Editing a minibinder against a Lachnospiraceae DUF2513 protein

The target, a DUF2513 domain-containing protein from Lachnospiraceae: MKLNPDCIRDILLVVEEIPDINHHWRFDKETVPELLPNYSFDEVMYHIRQCQLNEFFFQASCNITGTCYTISDLSPKGHEFLANIRNDSFYNKVKDIGTELGVQSLKDLTQIALSAASLVIKSHFNLP

The starting binder, 79 residues long: MSKPSEKTRQEVLAALRVARNGLGRAERKGPPFTPEERREALEAIEILERDPGARFSPQRNRRYARILLLAIEMGRRSQ

Backbone model:
């Protein structure tokens, strides 16, 4: 499945914004339509796994059949990445570069965010 | 002219956040910045956070650009 950065950002926003002191976030066929109505169940589960593999969650586990994710919180790495892409202007720059290069992994998308930051600094200081 | 667009301001602030994160990671995992380099990086970051359109003398321009780009790159290497 193709990486969808919008789905990544929306997942991270959900995990950040809905605290439950006594529970963790449950993502399954019943909850995904409420939490992330713009995406199919398969798309959300794919992108949750991508976030987990890139260590964006403090604790995350999936049942054996791959039909339910339980997520406790964003990791420090997840918080930092979300902070970088929360702003639409910078996020759009990252997405445009990712689309142009045909990025298929979240790890590569995070590297593009570093490259975009370098380009912004070079532009500000009038460097090639 | 004296004020950057909101788009430009937000992009600069986002890039500075990346530089701050790299500066912190470089102190923990890679070859550290010297104390003067760290101070200079934080100085540049703080000025630009308050005024994303700030411009500098040619000497400061080269020093600030160099240290900010290095901070971003150190974040990349520590992954």
């Amino acid at each position: 499945m193709k990486l969808n950065p919008d789905c990544i950002r929306d997942i991270l926003l959900v995990v950040e914004e809905i605290p439950d002191i006594n529970h963790h976030w449950r993502f399954d066929k019943e909850t995904v339509p409420e939490l992330l109505p713009n995406y199919s169940f398969d798309e959300v589960m794919y992108h949750i796994r991508q976030c987990q593999l890139n260590e964006f969650f403090f604790q995350a586990s999936c049942n054996i059949t791959g039909t339910c994710y339980t997520i406790s919180d964003l990791s420090p790495k997840g918080h930092e990445f979300l902070a970088n892409i929360r702003n639409d202007s910078f996020y759009n720059k990252v997405k445009d570069i990712g689309t142009e290069l045909g990025v298929q992994s979240l790890k590569d998308l995070t590297q593009i965010a570093l490259s975009a930051a370098s380009l912004v600094i070079k532009s500000h200081f009038n460097l090639p | 002219m004296s004020k950057p667009s909101e788009k430009t301001r937000q992009e600069v602030l986002a890039a500075l956040r990346v530089a701050r994160n790299g500066l912190g990671r470089a102190e923990r995992k890679g070859p550290p910045f010297t104390p003067e380099e760290r101070r200079e990086a934080l100085e540049a970051i703080e000025i630009l956070e308050r005024d994303p359109g700030a411009r500098f003398s040619p000497q400061r321009n080269r020093r600030y650009a160099r240290i900010l780009l290095l901070a971003i790159e150190m974040g990349r290497r520590s992954q």

The site is mostly helical and covers two stretches of the target, Glu80 to Lys93 and Gln111 to Phe125. The binder's first helix reaches both, its third helix lies along the later stretch, and its second helix and the following loop meet the target's His124 and Phe125. All structures and outcomes here are computed predictions, not experimental measurements. Each design edits the best binder so far, the parent sequence, and is compared with it.

1. N61R changes the binder's Asn61, in the third helix, which packs against the target's Phe125 and hydrogen-bonds to its backbone. Predictions give reason to expect that binding is neither stronger nor weaker. Arginine makes both contacts too, which may explain the tie, although the binder's Arg55 loses its hydrogen bond to the target's His124 backbone. The edit is not kept.

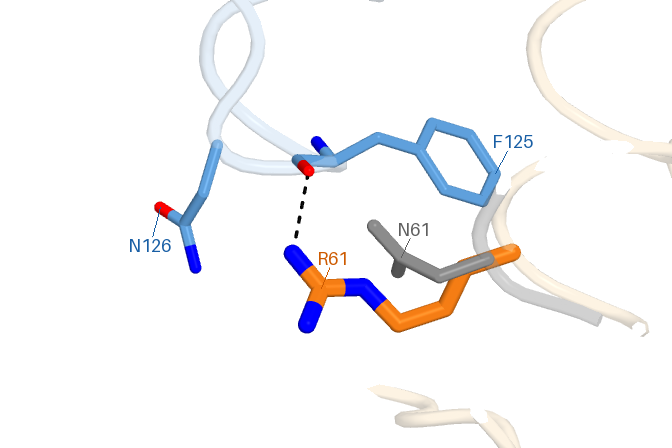
N61R beside the target's Phe125 and Asn126, with the old side chain gray, the new one orange and target residues blue. In every panel, a dashed line is a polar contact in that particular model; the text goes by what most predictions agree on, which may be fewer bonds.

2. P4L replaces a loop proline near the binder's N-terminus that has no consistent contact with the target. The edit seems to diminish predicted affinity and is dropped. Leucine finds no steady partner either, and the binder's Arg28 gains a salt bridge to the target's Glu80, so the contacts do not explain the loss.

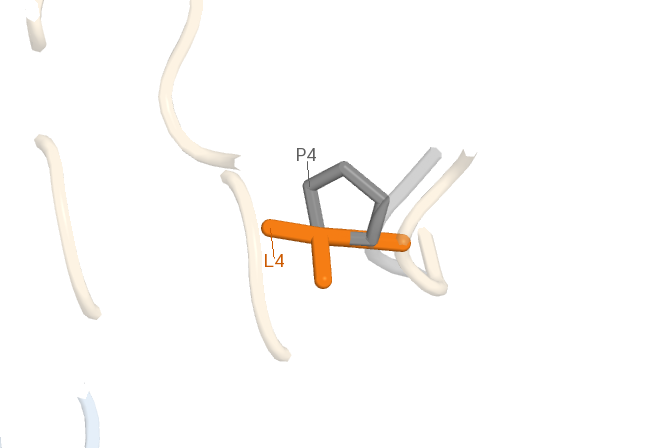
P4L, with no target residue near enough to draw.

3. R76L edits the third helix, where the binder's Arg76 hydrogen-bonds to the target's Gln111 and Ser115 and rests against Leu114. This binder is predicted to stick far worse than the parent sequence, and it cannot be placed reliably on the target. Leucine is shorter and has no side-chain hydrogen-bond donors, so it probably removes a polar anchor.

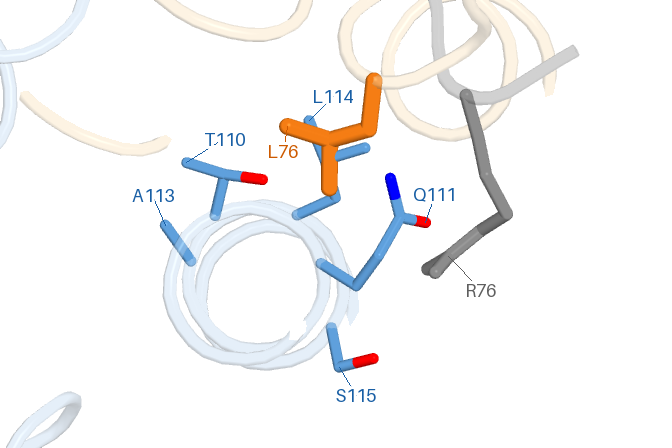
R76L overlaid on the parent pose, near the target's Gln111, Leu114 and Ser115.

4. A15V and A65K come together. The binder's Ala15, in the first helix, sits against the target's Ala117, Val120 and Ile121, while Ala65, in the third, touches Phe125. The modelled interface is plausibly much less stable, with no dependable bound structure. Both edits add bulk at hydrophobic contacts and one adds charge, but this design cannot separate their effects.

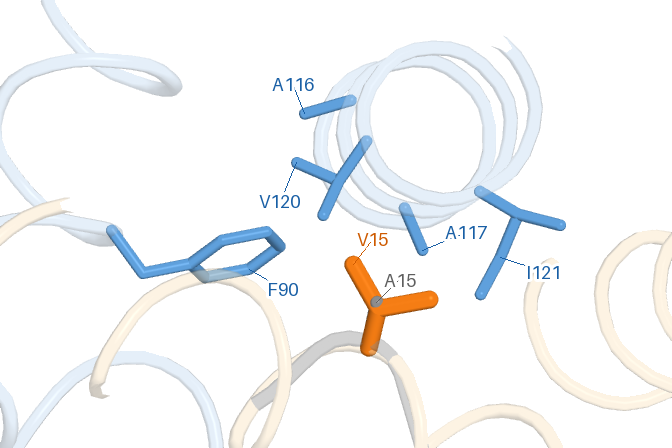
A15V overlaid on the parent pose, among the target's Phe90, Ala117, Val120 and Ile121.

5. E11G removes a first-helix side chain that forms a salt bridge with the target's Lys93, hydrogen-bonds to Ser89 and packs against both, as well as Val120. There is reason to expect far weaker binding, and the binder's placement becomes uncertain. Glycine can supply none of those side-chain interactions and may also loosen the helix.

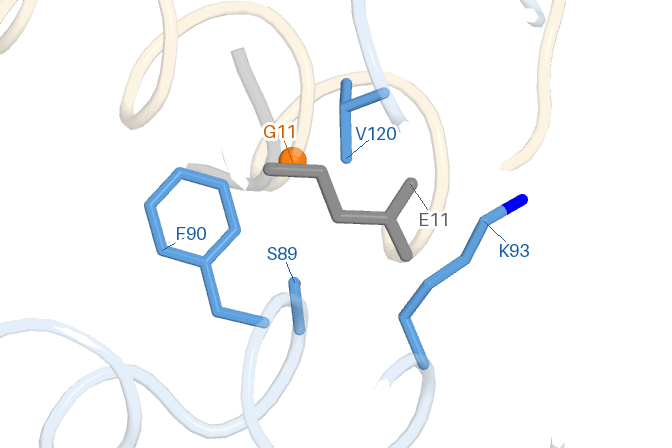
E11G beside the target's Ser89, Phe90, Lys93 and Val120.

6. G22A adds a methyl group in the first helix, where the binder's Gly22 makes no lasting target contact. It seems to enhance predicted affinity. Ala22 only grazes the target's Leu114, but the helix's contacts shift. Binder Lys7 now meets target Ser89, and Val18 meets Asn84 and Phe90. Meanwhile binder Gln10 loses its hydrogen bond to target Asn87, Glu11 leaves Val120, and Ala15 leaves Ile121. Alanine favors helices more than glycine does, so a steadier helix is a likely reason. This becomes the parent sequence.

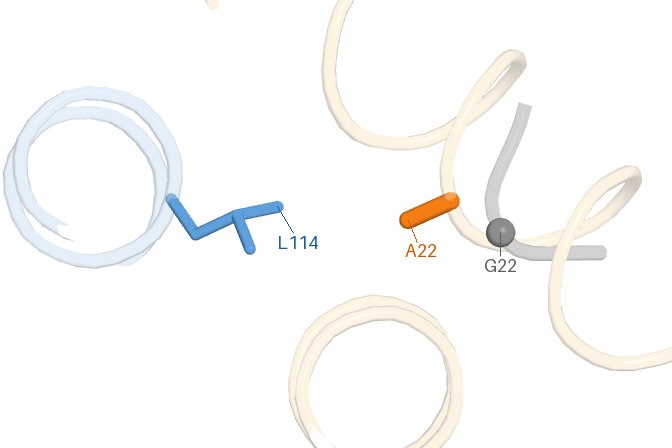
G22A next to the target's Leu114.

7. Y64H and I72R both alter the third helix, where the binder's Tyr64 leans on the target's Phe125 and Ile72 on Leu114 and Ala117. The resulting binder is predicted to stick far worse than the parent sequence, and no trustworthy complex emerges. A smaller, more polar ring and a charge against a nonpolar patch could each hurt, and neither is tested alone.

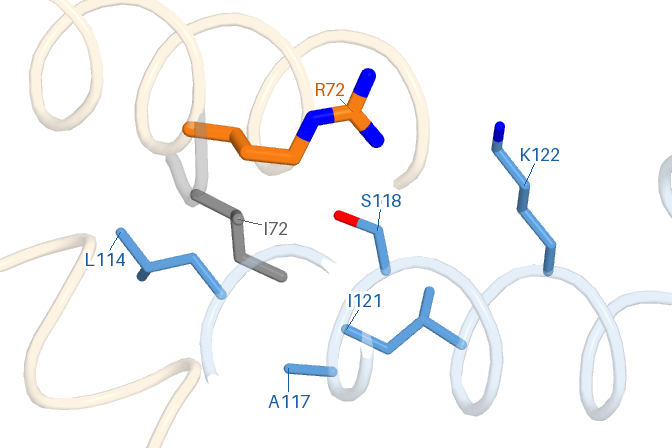
I72R overlaid on the parent pose, near the target's Leu114, Ala117 and Ile121.

8. P52T changes the loop after the second helix, where the backbone of the binder's Pro52 hydrogen-bonds to the target's His124. The computed interface is plausibly much less stable, and the binding mode is unresolved. Threonine has the same backbone carbonyl, so what goes missing may be the proline ring's hold on the shape of the loop.

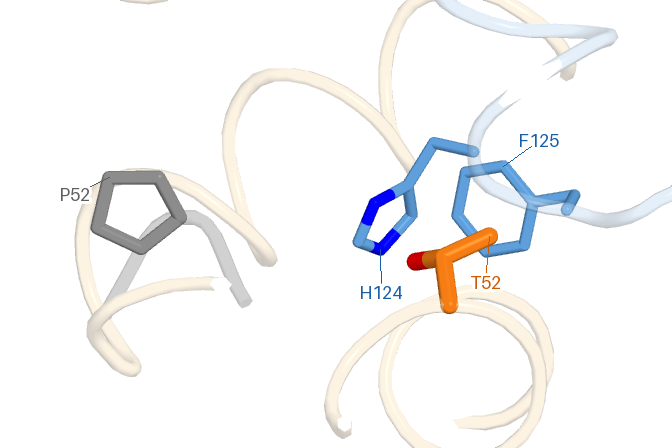
P52T overlaid on the parent pose, by the target's His124 and Phe125.

9. A65S adds a hydroxyl to the binder's Ala65, which touches the target's Phe125. The expectation is that binding gets neither stronger nor weaker. Serine keeps that contact, probably because it is close to alanine in size. The parent sequence stays as it is.

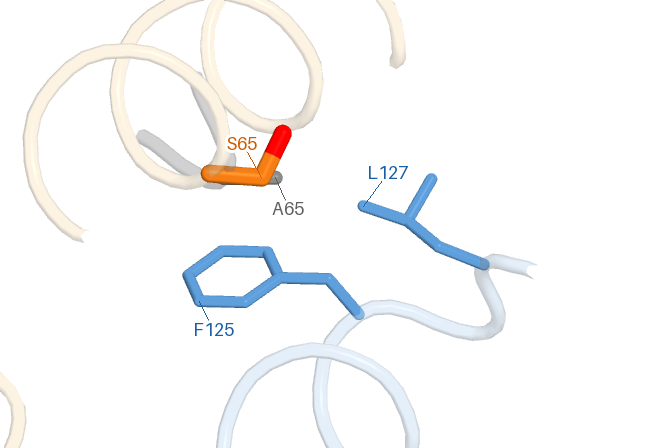
A65S beside the target's Phe125 and Leu127.

10. Q10K and Q79R add two positive charges. The binder's Gln10, in the first helix, only brushes the target's Asn87, while Gln79, at the C-terminus, hydrogen-bonds to and packs against Gln111. The pair seems to diminish predicted affinity. Lys10 still just brushes Asn87, and Arg79 trades Gln111 for a salt bridge with the target's Glu80. That may be a poor exchange, but either edit could be responsible.

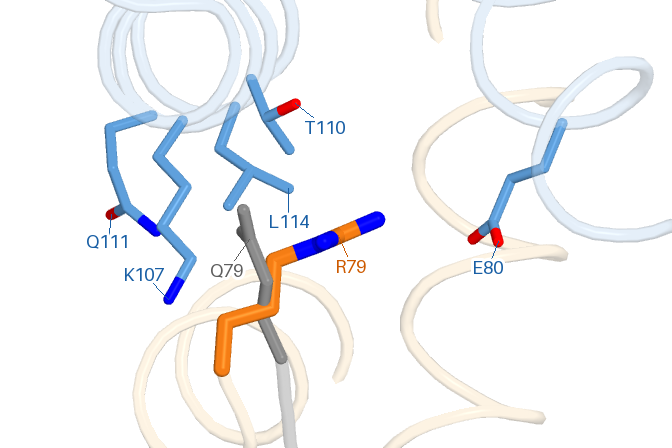
Q79R with the target's Glu80, Lys107, Thr110, Gln111 and Leu114.

11. L48K edits the second helix, where the binder's Leu48 lies against the target's His124 and Phe125. This binder is expected to stick worse than the parent sequence. Lysine keeps both contacts and adds a hydrogen bond to His124, while binder Val12 reaches His124 and Ala65 reaches target Leu127. However, the binder's Ala54 and Arg55 lose their hydrogen bonds to His124. Disturbing that loop and putting charge beside an aromatic patch may outweigh the gains.

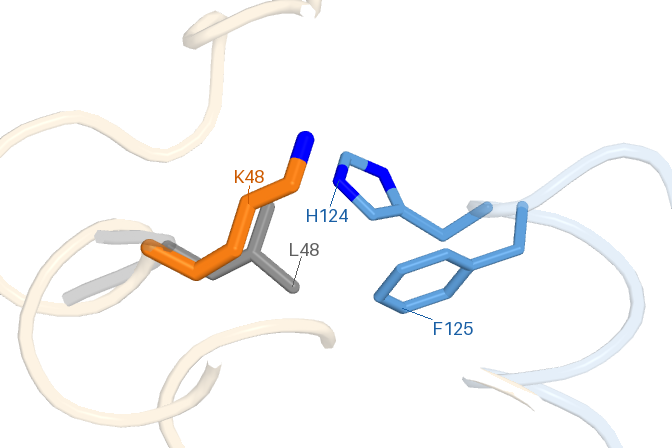
L48K against the target's His124 and Phe125.

12. Q10K and N61R are combined, at binder positions that respectively skim the target's Asn87 and hold Phe125 by packing and a hydrogen bond to its backbone. The modelled interface is plausibly less stable. Both new residues keep the old contacts, leaving the loss unexplained. Suspicion falls on Q10K, since it also appears in design 10 and N61R was neutral on the starting binder, but it is never isolated.

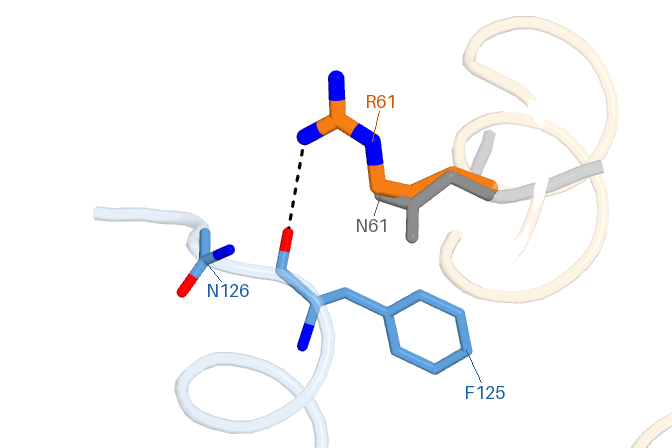
N61R near the target's Phe125 and Asn126.

13. A65E puts a negative charge where the binder's Ala65 meets the target's Phe125. There is reason to expect binding about as strong as before, and the edit is not kept. Glutamate still packs against Phe125, perhaps with its carboxylate toward solvent. Together with serine, it suggests that this position need not be tiny or nonpolar.

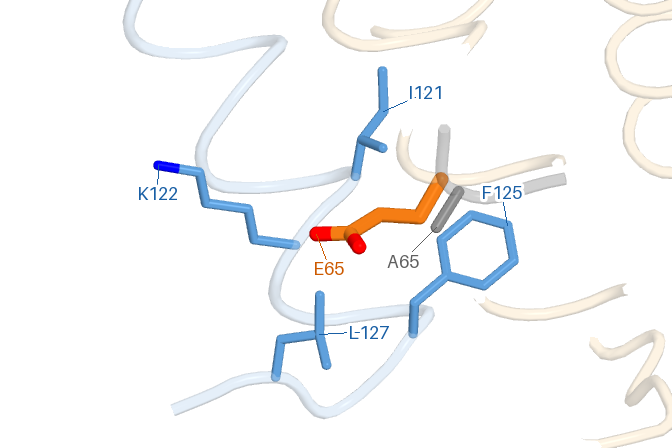
A65E among the target's Ile121, Lys122, Phe125 and Leu127.

14. Y64R and R76F replace the binder's Tyr64, which rests on the target's Phe125, and Arg76, which hydrogen-bonds to Gln111 (backbone included) and Ser115 and touches Leu114. They seem to diminish predicted affinity sharply, leaving no reliable docked arrangement. Like leucine in design 3, phenylalanine cannot make arginine's hydrogen bonds. That could be enough, though losing the tyrosine ring may contribute.

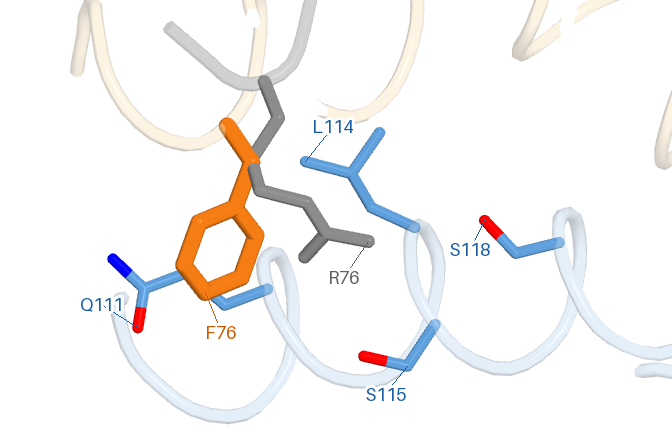
R76F beside the target's Gln111, Leu114, Ser115 and Ser118.

15. A22D changes the binder's Ala22, which lightly touches the target's Leu114. This binder is predicted to stick far worse than the parent sequence. Aspartate also just touches Leu114, and the three contacts lost in design 6 return, but binder Val18 leaves target Phe90 and Arg76 loses a hydrogen bond to Gln111. Aspartate is a poor helix former and brings charge near a leucine, which fits a preference for alanine over both it and glycine.

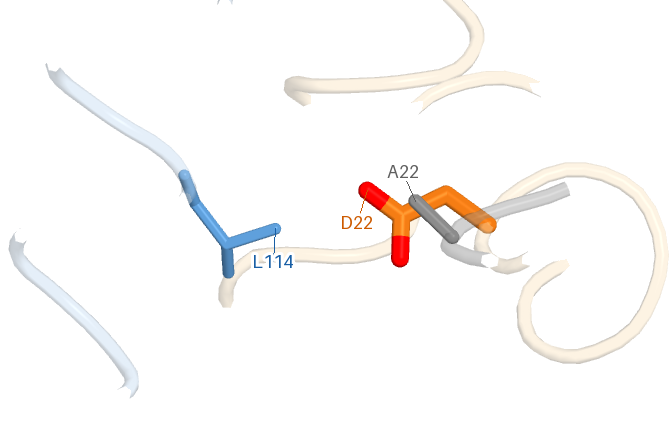
A22D next to the target's Leu114.

16. P4L and A15V are paired. The binder's Pro4 has no regular partner, and Ala15 now contacts the target's Ala117 and Val120. The computed interface is plausibly more stable, and both edits are carried forward. Val15 spans the target's Phe90, Ala117, Val120 and Ile121, while Leu4 grazes His124. Binder Glu11 gains target Phe90 and Ala65 gains Leu127, though Ala14, Arg17 and Val18 lose contacts with Phe90, Ala83 and Asn84 respectively. Valine filling a hydrophobic hollow is an appealing explanation, since P4L alone did worse. But that was before G22A, and A15V is never tested alone.

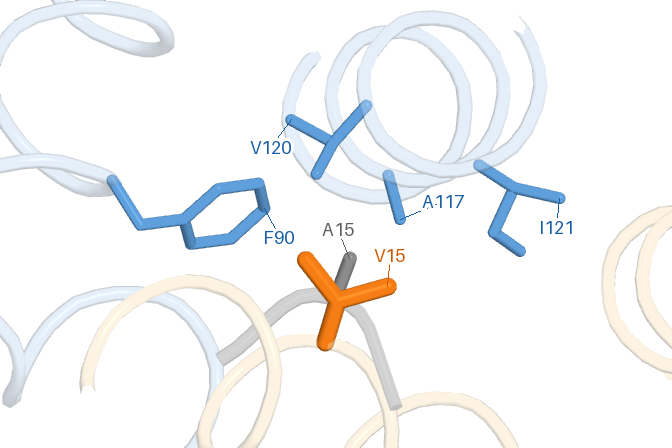
A15V among the target's Phe90, Ala117, Val120 and Ile121.

17. S2A and A65K change the binder's Ser2, a loop residue without steady target contact, and Ala65, now against the target's Phe125 and Leu127. There is reason to expect much weaker binding, with no credible bound structure. A65K, shared with design 4, is the likelier cause, though it is not isolated. Since glutamate is tolerated there, lysine's extra length or its positive charge near the target's Lys122 may be the trouble.

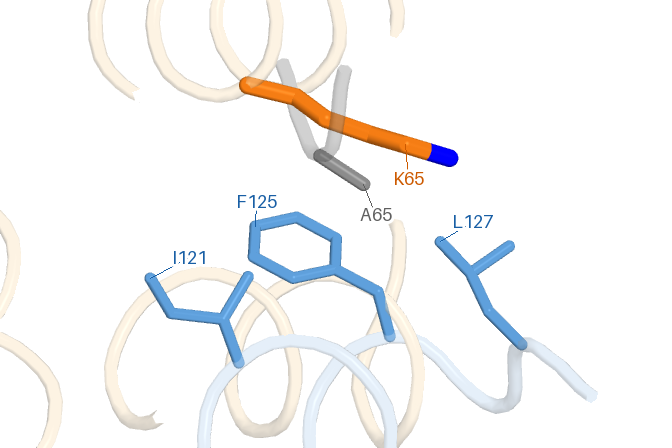
A65K overlaid on the parent pose, near the target's Ile121, Phe125 and Leu127.

The best binder overall is design 16, which carries P4L, A15V and G22A and is predicted to bind far better than the starting one: MSKLSEKTRQEVLAVLRVARNALGRAERKGPPFTPEERREALEAIEILERDPGARFSPQRNRRYARILLLAIEMGRRSQ

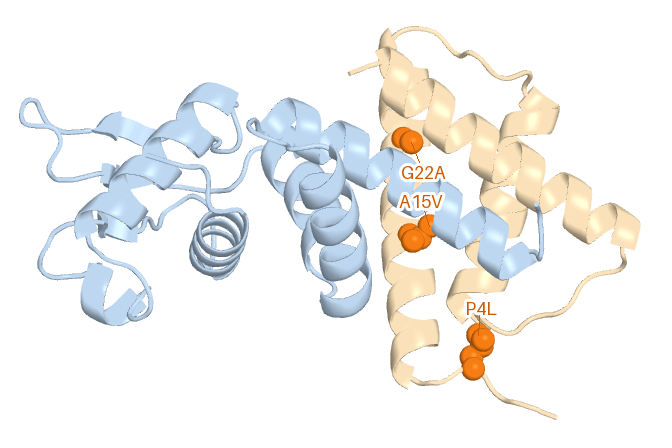
The final complex, with the target pale blue, the binder pale orange and side chains that differ from the start as orange spheres.

For this target, the predictions favor a hydrophobic center held by polar anchors. The binder's Leu48, Phe56, Tyr64 and Leu68 surround the target's Phe125, Leu68 and Leu69 cover Ile121, and Ile72 meets Leu114. In the first helix, a compact nonpolar residue suits position 15, with valine in the best combination, and alanine is preferred at 22. The anchors to keep are the binder's Glu11, facing the target's Ser89 and Lys93, and Arg76, facing Gln111 and Ser115, along with Pro52 in the loop by His124. The binder's Arg25 and Arg28 also pair with the target's Glu80, though neither is tested.

There is some freedom at binder position 61, which accepts arginine on the starting sequence, and at 65, which accepts serine or glutamate. The predictions argue against removing the anchors, against aspartate at 22 and against lysine at 48. On the evidence of paired edits only, they also discourage positive charge at 10, 64, 65, 72 and 79.